# Shaping a minibinder for halocyanin

The target is halocyanin from Halobacteria, possibly just one domain of the protein.

Target sequence: MGNNYFDPIGLHVDPGTTVRFEIAAGAHSATAYENRIPSDASAFDSGVISSGAFKHTFEEPGTYDYYCIPHRSVGMVGRTVVGNPGGPVEESPIPDGDVPESDAIVEQGAIAYGSSTGGDGNSDGGMMGVPGWGLARG

Starting binder, 81 residues: NWQEVGFRIEPLPDGRKLGLFLFHRPSKDGKKYDYKVSVFILSANNKPLKSYYFDFTAPKDFAKNHKFYFDEKTKKLIIKQ

Computed backbone of the complex, before any changes:
């Protein structure tokens, strides 16, 4: 089961961008940490789905962390930076896994799972892996 | 660390859904597996309404030799051979 991740794990978008989270394999959620999004932002939760897509339009600038409810304990987390980094997320590391630093996400635009989170030996079938969630702008 | 062994999502009679996720990892002494079962009651729109978590340690072939069910009335995990 090598599909319990978001790909890209880090994404940079402009305010007002709709991001499509598409299920590629397995059953997952995209669920914002309530205390790790900009203070004026609305939390989002796709629910637990095994097919199709979830869309969220990111309006408030800042950094948003999110996780997969069924796979929180196995480190399935992601980060989207809207405009510039900011908000509560910058005060502490994400609790249930690892994500790229917000500045790196802005600089690179998108960071693929496995490219920056440390030498995670890809014990789950790795390089050919299909993510649980694939993310795209638009 | 934790590895997902399997999952299923199934309808409930009232239009809600049940999601059951099974994980394992080597136990502390390496002779068995620790198992975790996460159960979610989901709305018709897939939103989590309730979550239940179970863990236990058992032989490494336990998940292969047993089936796992959740009894919502008693809120218990039911394990059958």
């Amino acid at each position: 089961m090598g599909n319990n991740y978001f790909d890209p794990i880090g994404l940079h978008v402009d305010p007002g961008t709709t991001v499509r989270f598409e299920i590629a394999a397995g059953a997952h959620s995209a669920t914002a940490y309530e205390n790790r999004i900009p203070s004026d932002a609305s939390a989002f939760d796709s629910g637990v789905i095994s097919s199709g897509a979830f869309k969220h339009t990111f309006e408030e600038p800042g950094t948003y962390d999110y996780y997969c409810i069924p796979h929180r304990s196995v480190g399935m987390v992601g980060r989207t930076v809207v405009g510039n980094p900011g908000g509560p997320v910058e005060e502490s590391p994400i609790p249930d896994g690892d994500v790229p630093e917000s500045d790196a996400i802005v600089e690179q635009g998108a960071i693929a799972y496995g490219s920056s989170t440390g030498g995670d030996g890809n014990s789950d079938g790795g390089m050919m892996g299909v993510p649980g969630w694939g993310l795209a702008r638009g | 660390n934790w590895q997902e062994v399997g999952f299923r999502i199934e309808p409930l009679p009232d239009g809600r859904k049940l999601g059951l996720f099974l994980f394992h990892r080597p136990s502390k002494d390496g002779k068995k597996y620790d198992y975790k079962v996460s159960v979610f009651i989901l709305s018709a729109n897939n939103k989590p309404l309730k979550s239940y978590y179970f863990d236990f340690t058992a032989p490494k072939d336990f998940a292969k030799n047993h089936k796992f069910y959740f009894d919502e009335k008693t809120k218990k995990l039911i394990i059958k051979q």

Every structure and binding verdict here comes from computation rather than experiment.

## The third strand and the loop beyond it

The first candidate makes three mutations in the binder: F to H at position 40, L to F at position 42 and K to F at position 64. In the predictions, it looks like a far worse binder than the baseline, which for now is the starting design.

On the binder's third strand, F40 rests against the target's I69 and P70, and L42 against the target's V48. Loop residue K64 has no lasting contact. The variant cannot be placed on the target with confidence, so its contacts are unknown. A polar histidine and a bulkier phenylalanine could each upset this close, nonpolar fit.

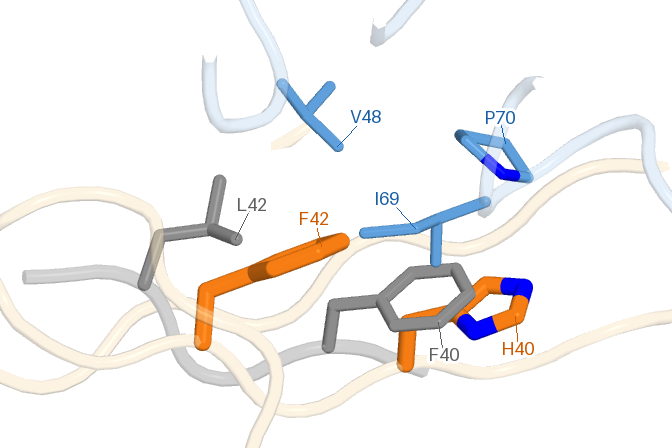
F to H at position 40 and L to F at position 42 beside the target's V48, I69 and P70, with old side chains in gray, new ones in orange and target residues in blue. Dashes in these pictures mark polar contacts in a single prediction; a bond that most other predictions lack is treated as absent in the text.

Next come I to L at position 9 and N to Y at position 46. The binder bearing them is predicted to stick to the target far worse than the baseline.

I9, on the first strand, only brushes the target's A27, V48 and S50. Loop residue N46 does more: it lies along the target's G47, V48 and I49, and its backbone hydrogen bonds to that of V48. The variant has no reliable bound structure. Tyrosine may disturb the loop shape that this pairing needs, though the mutation at position 9 could contribute.

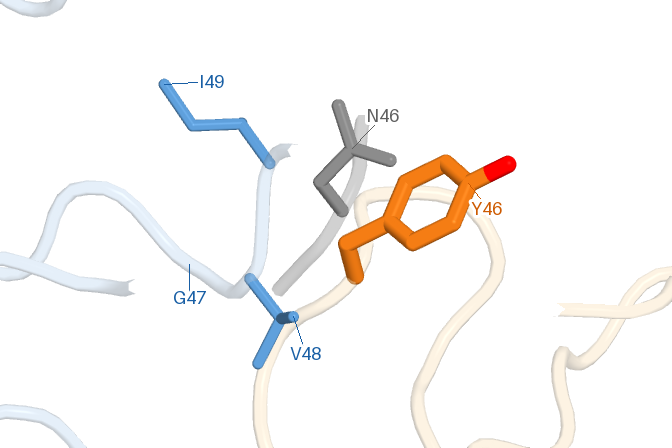
N to Y at position 46, with the target's G47, V48 and I49.

## Around the target's H71, S73 and V74

Changing E to H at position 4 and F to T at position 23 greatly weakens predicted binding.

Both original residues meet the target's H71. E4, on the first strand, leans against it and forms a hydrogen bond, while F23, on the second, touches both H71 and V74. The mutations remove a carboxylate that suits a histidine partner and shrink a broad nonpolar surface. Either loss might explain why no convincing complex emerges.

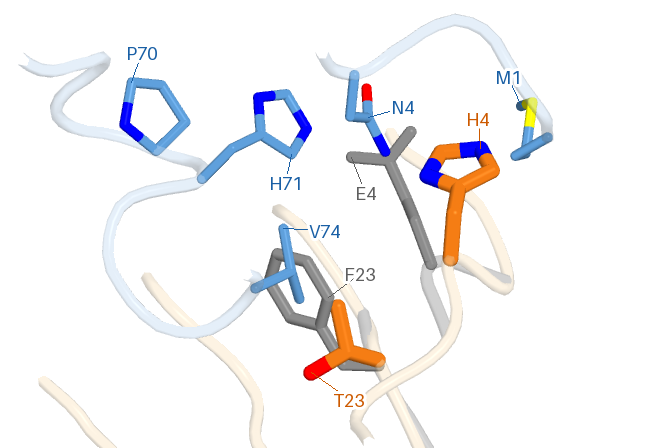
E to H at position 4 and F to T at position 23, overlaid on the baseline's pose near the target's N4, P70, H71 and V74.

The fourth candidate has W to L at position 2 and E to Y at position 72. Relative to the baseline, it is predicted to bind better.

W2, in the binder's opening loop, sits against the target's V74, whereas the smaller L2 just grazes S73 and V74. Binder position 72 makes no steady contact as either residue, and the binder's K36 loses its hydrogen bond to the target's S73. These contacts don't explain the gain, but they suggest that the tryptophan and that bond are dispensable. Both mutations enter the baseline.

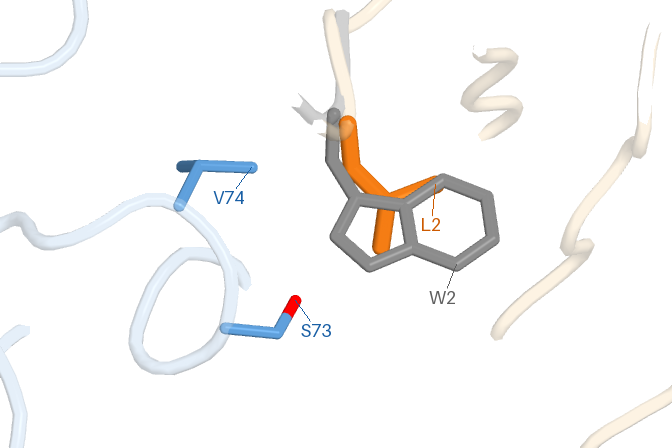
W to L at position 2, with the target's S73 and V74.

The variant with K to F at position 36 and L to F at position 42 is expected to bind the target far worse.

Both sites are on the third strand. K36 now only skims the target's S73, while L42 still covers V48. This is the second candidate with phenylalanine at position 42 to lack a dependable pose. The ring may fit poorly against V48, although it has had other mutations alongside it both times.

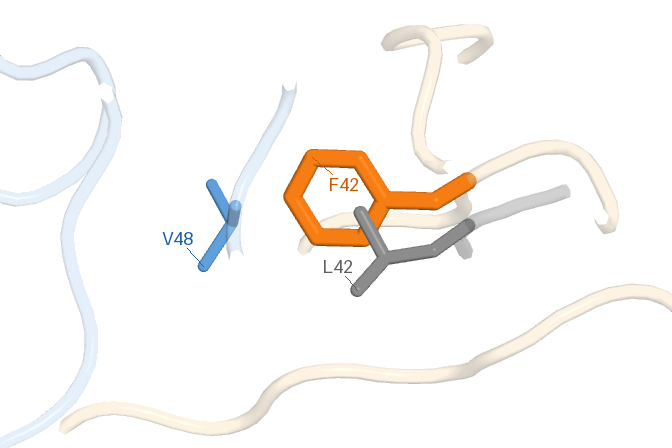
L to F at position 42, with the target's V48.

If the binder is given F to Y at position 7 and F to L at position 23, it is predicted to bind about the same.

On the first strand, Y7 lies against the target's G26 and A27 just as F7 does, so there seems to be room for a hydroxyl. L23 gives up the phenylalanine's contact with the target's H71 and only lightly touches S73 and V74. Leucine may be an adequate substitute, or a small loss there may cancel a gain from tyrosine. Neither mutation is kept.

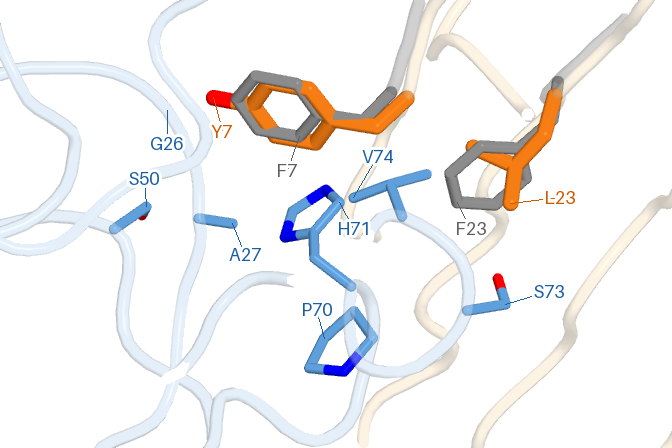
F to Y at position 7 and F to L at position 23, with target residues including G26, A27, H71, S73 and V74.

## Binder positions 23, 40 and 46

The seventh candidate combines I to V at position 9 with F to L at position 40. It looks like a far worse binder than the baseline in the modelling.

In the current baseline, I9 contacts the target's A27 and F40 covers I69 and P70. Both replacements are nonpolar but smaller, and the bound arrangement becomes uncertain. Aromatic rings stack well against proline, so a plausible reading is that position 40 needs the flat face of phenylalanine as well as its greasiness.

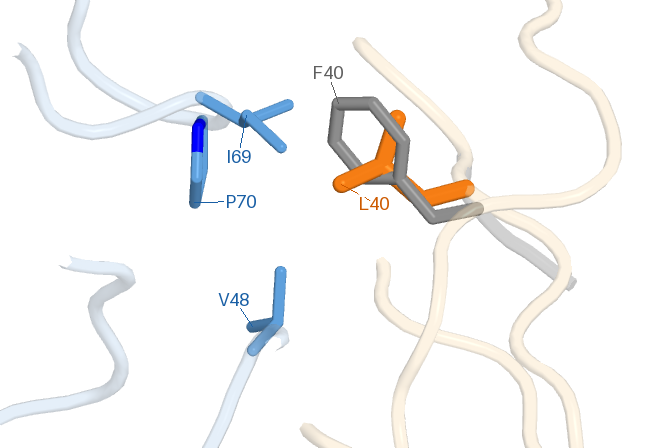
F to L at position 40, with the target's V48, I69 and P70.

With F to Q at position 23 and N to V at position 46, the binder is expected to stick far less well than the baseline.

Here the new contacts can be read. Q23 hydrogen bonds to the target's S73 but loses the packing against H71 and V74. V46 keeps the backbone bond to the target's V48 and the contacts with G47 and V48, but no longer reaches I49. The binder's K47 also picks up the target's D45. The additions apparently fail to repay the losses, perhaps because an exposed hydrogen bond must compete with water.

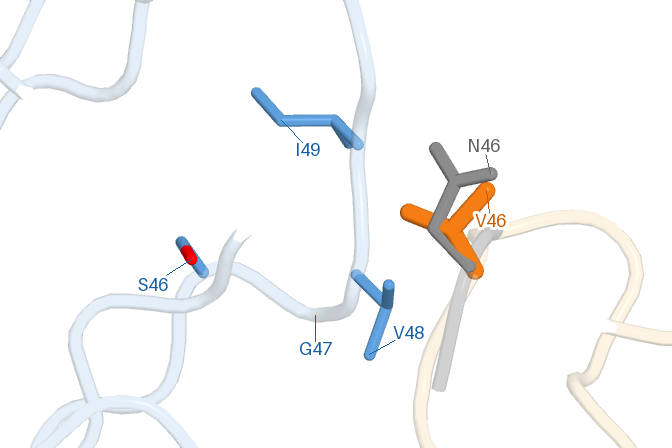
N to V at position 46, with the target's S46, G47, V48 and I49.

Together, F to M at position 23, F to L at position 40 and N to D at position 46 sharply weaken computed binding.

The binder loses its rings against the target's H71 and V74 and against I69 and P70, and no trustworthy pose remains. Aspartate has nearly the shape of asparagine, but brings a charge to the largely nonpolar stretch from G47 to I49 on the target. Any of the three could be responsible.

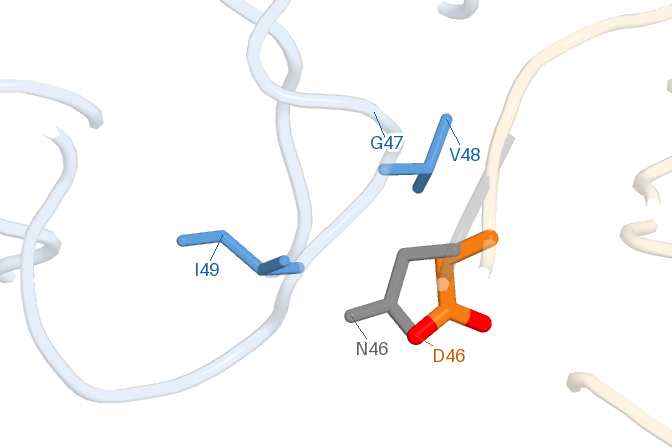
N to D at position 46, with the target's G47, V48 and I49.

The tenth candidate carries L to I at position 2, F to R at position 23 and L to Y at position 42. Relative to the baseline, it is predicted to bind far worse.

L2 has only a glancing contact with the target's S73 and V74, making the other mutations likelier causes. Arginine puts a charge where F23 meets the target's H71 and V74, and tyrosine brings another large ring to the spot facing V48. The variant's placement is too uncertain to check either idea.

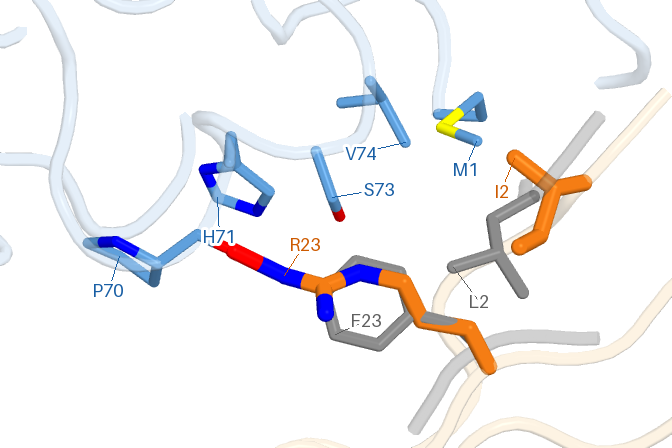
F to R at position 23 and L to I at position 2, with the target's P70, H71, S73 and V74.

## The face toward A27 and H71, and its margins

The variant with F to Y at position 7 and S to D at position 43 binds the target better, according to the prediction.

Y7 again preserves the contacts with the target's G26 and A27. Position 43, in the loop after the third strand, has no steady target contact as serine or aspartate, but the binder's nearby K47 now rests against the target's D45. D43 might adjust that loop, or tyrosine might bring a benefit that L23 masked earlier. The two can't be separated, and both join the baseline.

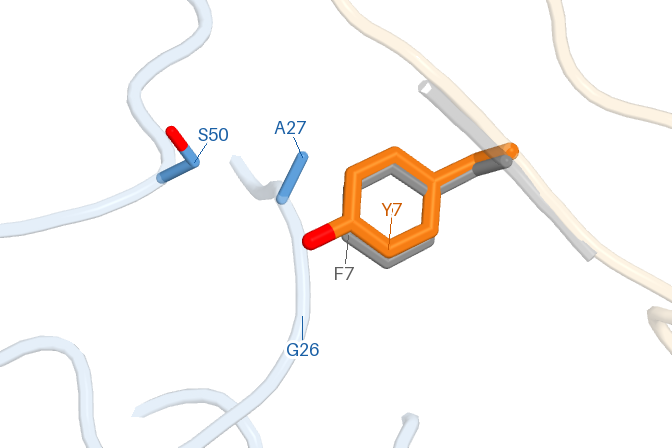
F to Y at position 7, with the target's G26, A27 and S50.

Given E to W at position 4 and F to L at position 21, the binder is expected to bind far worse.

F21, on the second strand, bridges separate target loops by touching A27 on one side and P70 and H71 on the other. Leucine may be too small to span them, and tryptophan cannot stand in for E4's carboxylate at H71. The modelling finds no convincing way to dock this variant.

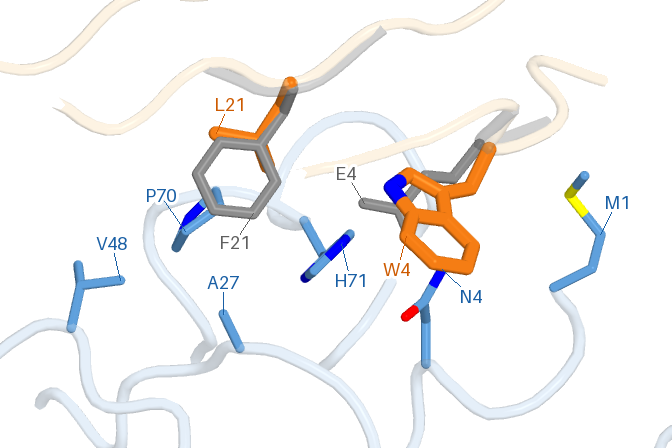
F to L at position 21 and E to W at position 4, overlaid on the baseline's pose near the target's N4, A27, P70 and H71.

The next candidate has N to Q at position 1, K to R at position 36 and Y to V at position 53. Its predicted binding looks neither better nor worse than the baseline's.

R36 keeps the positive charge and brushes the target's S73 as lightly as lysine does. Position 1, at the binder's tip, and position 53, on its fourth strand, make no lasting contact before or after. That fits the flat result, and the baseline stays as it is.

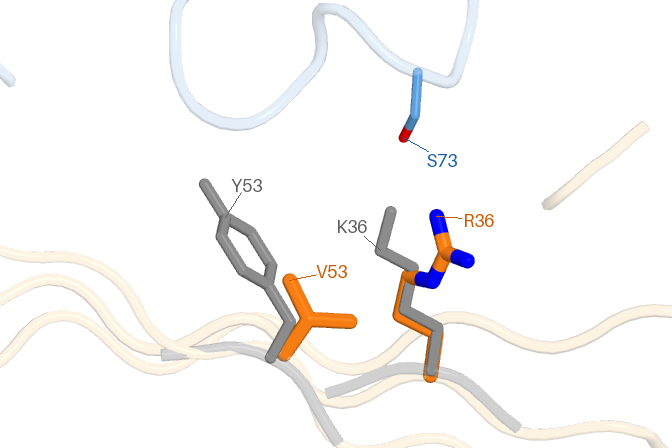
K to R at position 36 and Y to V at position 53, with the target's S73.

## The binder's 45–48 loop and the supporting strands

The binder bearing L to V at position 42, N to S at position 45 and N to F at position 46 is modelled as sticking far worse than the baseline.

All three sites face one target loop: L42 meets V48, N45 grazes S46 and G47, and N46 runs along G47 to I49. Valine may fall short of V48, and phenylalanine may distort the backbone pairing, though without a reliable pose these remain guesses. Aromatic, branched and acidic replacements for N46 have now all appeared in much poorer candidates.

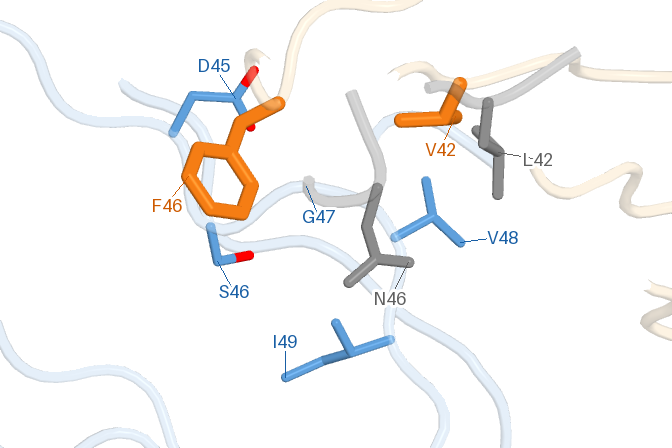
N to F at position 46 and L to V at position 42, overlaid on the baseline's pose along the target's D45 to I49.

Introducing E to M at position 4 and F to N at position 21 greatly weakens binding in the prediction.

Methionine cannot reproduce E4's hydrogen bond to the target's H71, and a small, polar asparagine offers little of the surface that F21 presents to A27, P70 and H71. The binder's position again becomes uncertain, consistent with a need for at least one of the original side chains.

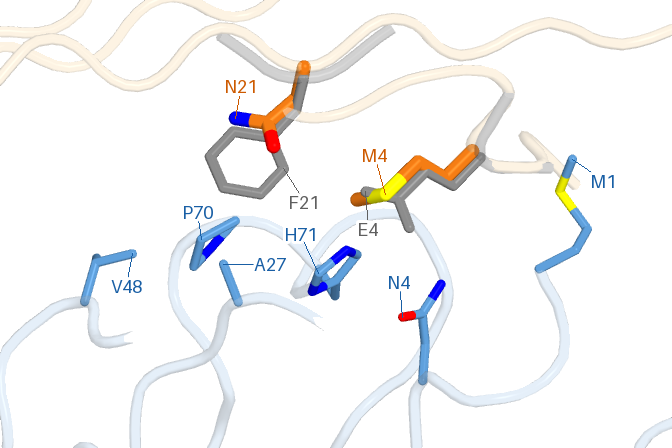
E to M at position 4 and F to N at position 21, overlaid on the baseline's pose near the target's N4, A27, P70 and H71.

Another candidate pairs F to K at position 40 with N to R at position 45. Relative to the baseline, its expected binding is far worse.

No dependable complex is found. N45 sits at the fringe, hardly meeting the target's S46 and G47, so suspicion falls mainly on position 40. A flexible, charged lysine is a poor match for the target's I69 and P70, and the idea that this site wants a nonpolar ring fits the histidine and leucine candidates too.

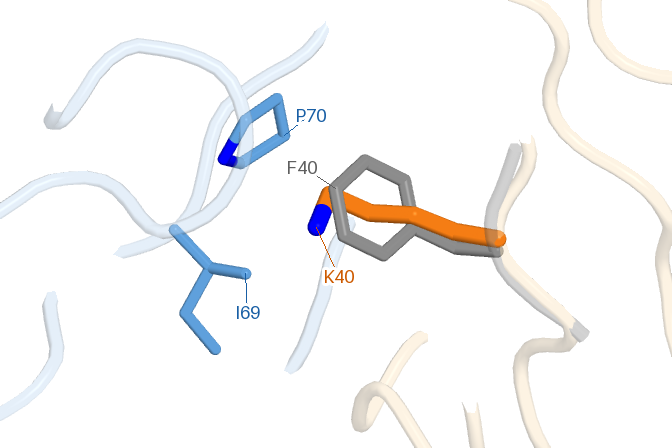
F to K at position 40, overlaid on the baseline's pose beside the target's I69 and P70.

The variant with N to Q at position 1, P to L at position 48 and Y to V at position 53 is predicted to bind the target better.

Q1 and V53 again make no steady contact, while L48 rests against the target's I69 as the proline did. The binder's K47 gains contact with the target's S46, and its I9 loses contact with A27. Because Q1 and V53 also appeared in a neutral candidate, L48 is the likeliest source of the gain, though it is never tested alone. Leucine may cover I69 more fully or let the loop settle differently. All three mutations are kept.

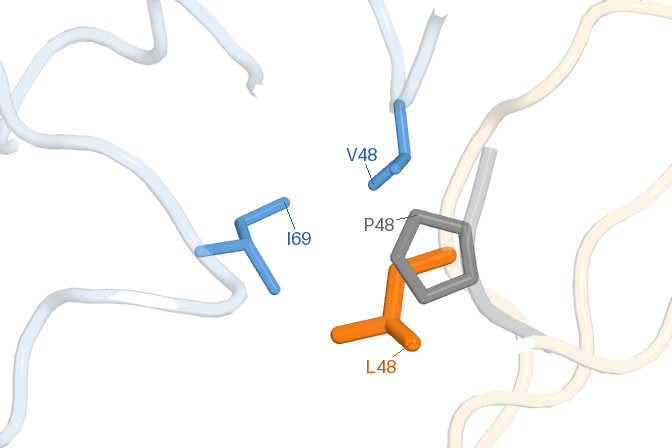
P to L at position 48, with the target's V48 and I69.

## What the halocyanin surface asks for

That last candidate is the best overall, with a confidently modelled interface and far better predicted binding than the start. It carries the new residues Q1, L2, Y7, D43, L48, V53 and Y72.

Final binder: QLQEVGYRIEPLPDGRKLGLFLFHRPSKDGKKYDYKVSVFILDANNKLLKSYVFDFTAPKDFAKNHKFYFDYKTKKLIIKQ

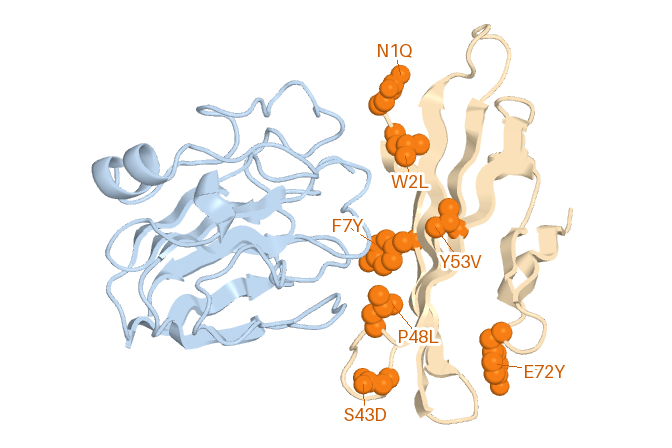
The final complex, with the target in pale blue, the binder in pale orange and the side chains that differ from the start as orange spheres.

The predictions favor a binder that lays aromatic and other nonpolar side chains across the target's loops. F21 bridges the target's A27, P70 and H71, F40 covers I69 and P70, and Y7 lies against G26 and A27. Position 23 suits phenylalanine against the target's H71 and V74, with leucine tolerated alongside Y7. Leucine is favored at position 42, facing the target's V48, and probably at position 48, facing I69.

Polar residues complete the interface. The binder's E4 hydrogen bonds to the target's H71 and, in the final complex, to N4. Its N46 pairs backbone to backbone with the target's V48 while reaching G47 and I49, and its K47 lies along the target's D45 to G47.

The predictions argue against polar or charged residues at binder positions 21, 23 and 40, against giving up the rings at 21 and 40, against resizing L42 and against replacing E4 or N46. Since mutations always come in groups here, these warnings rest on recurring patterns rather than isolated tests. The better candidates leave those positions intact and vary the residues around them.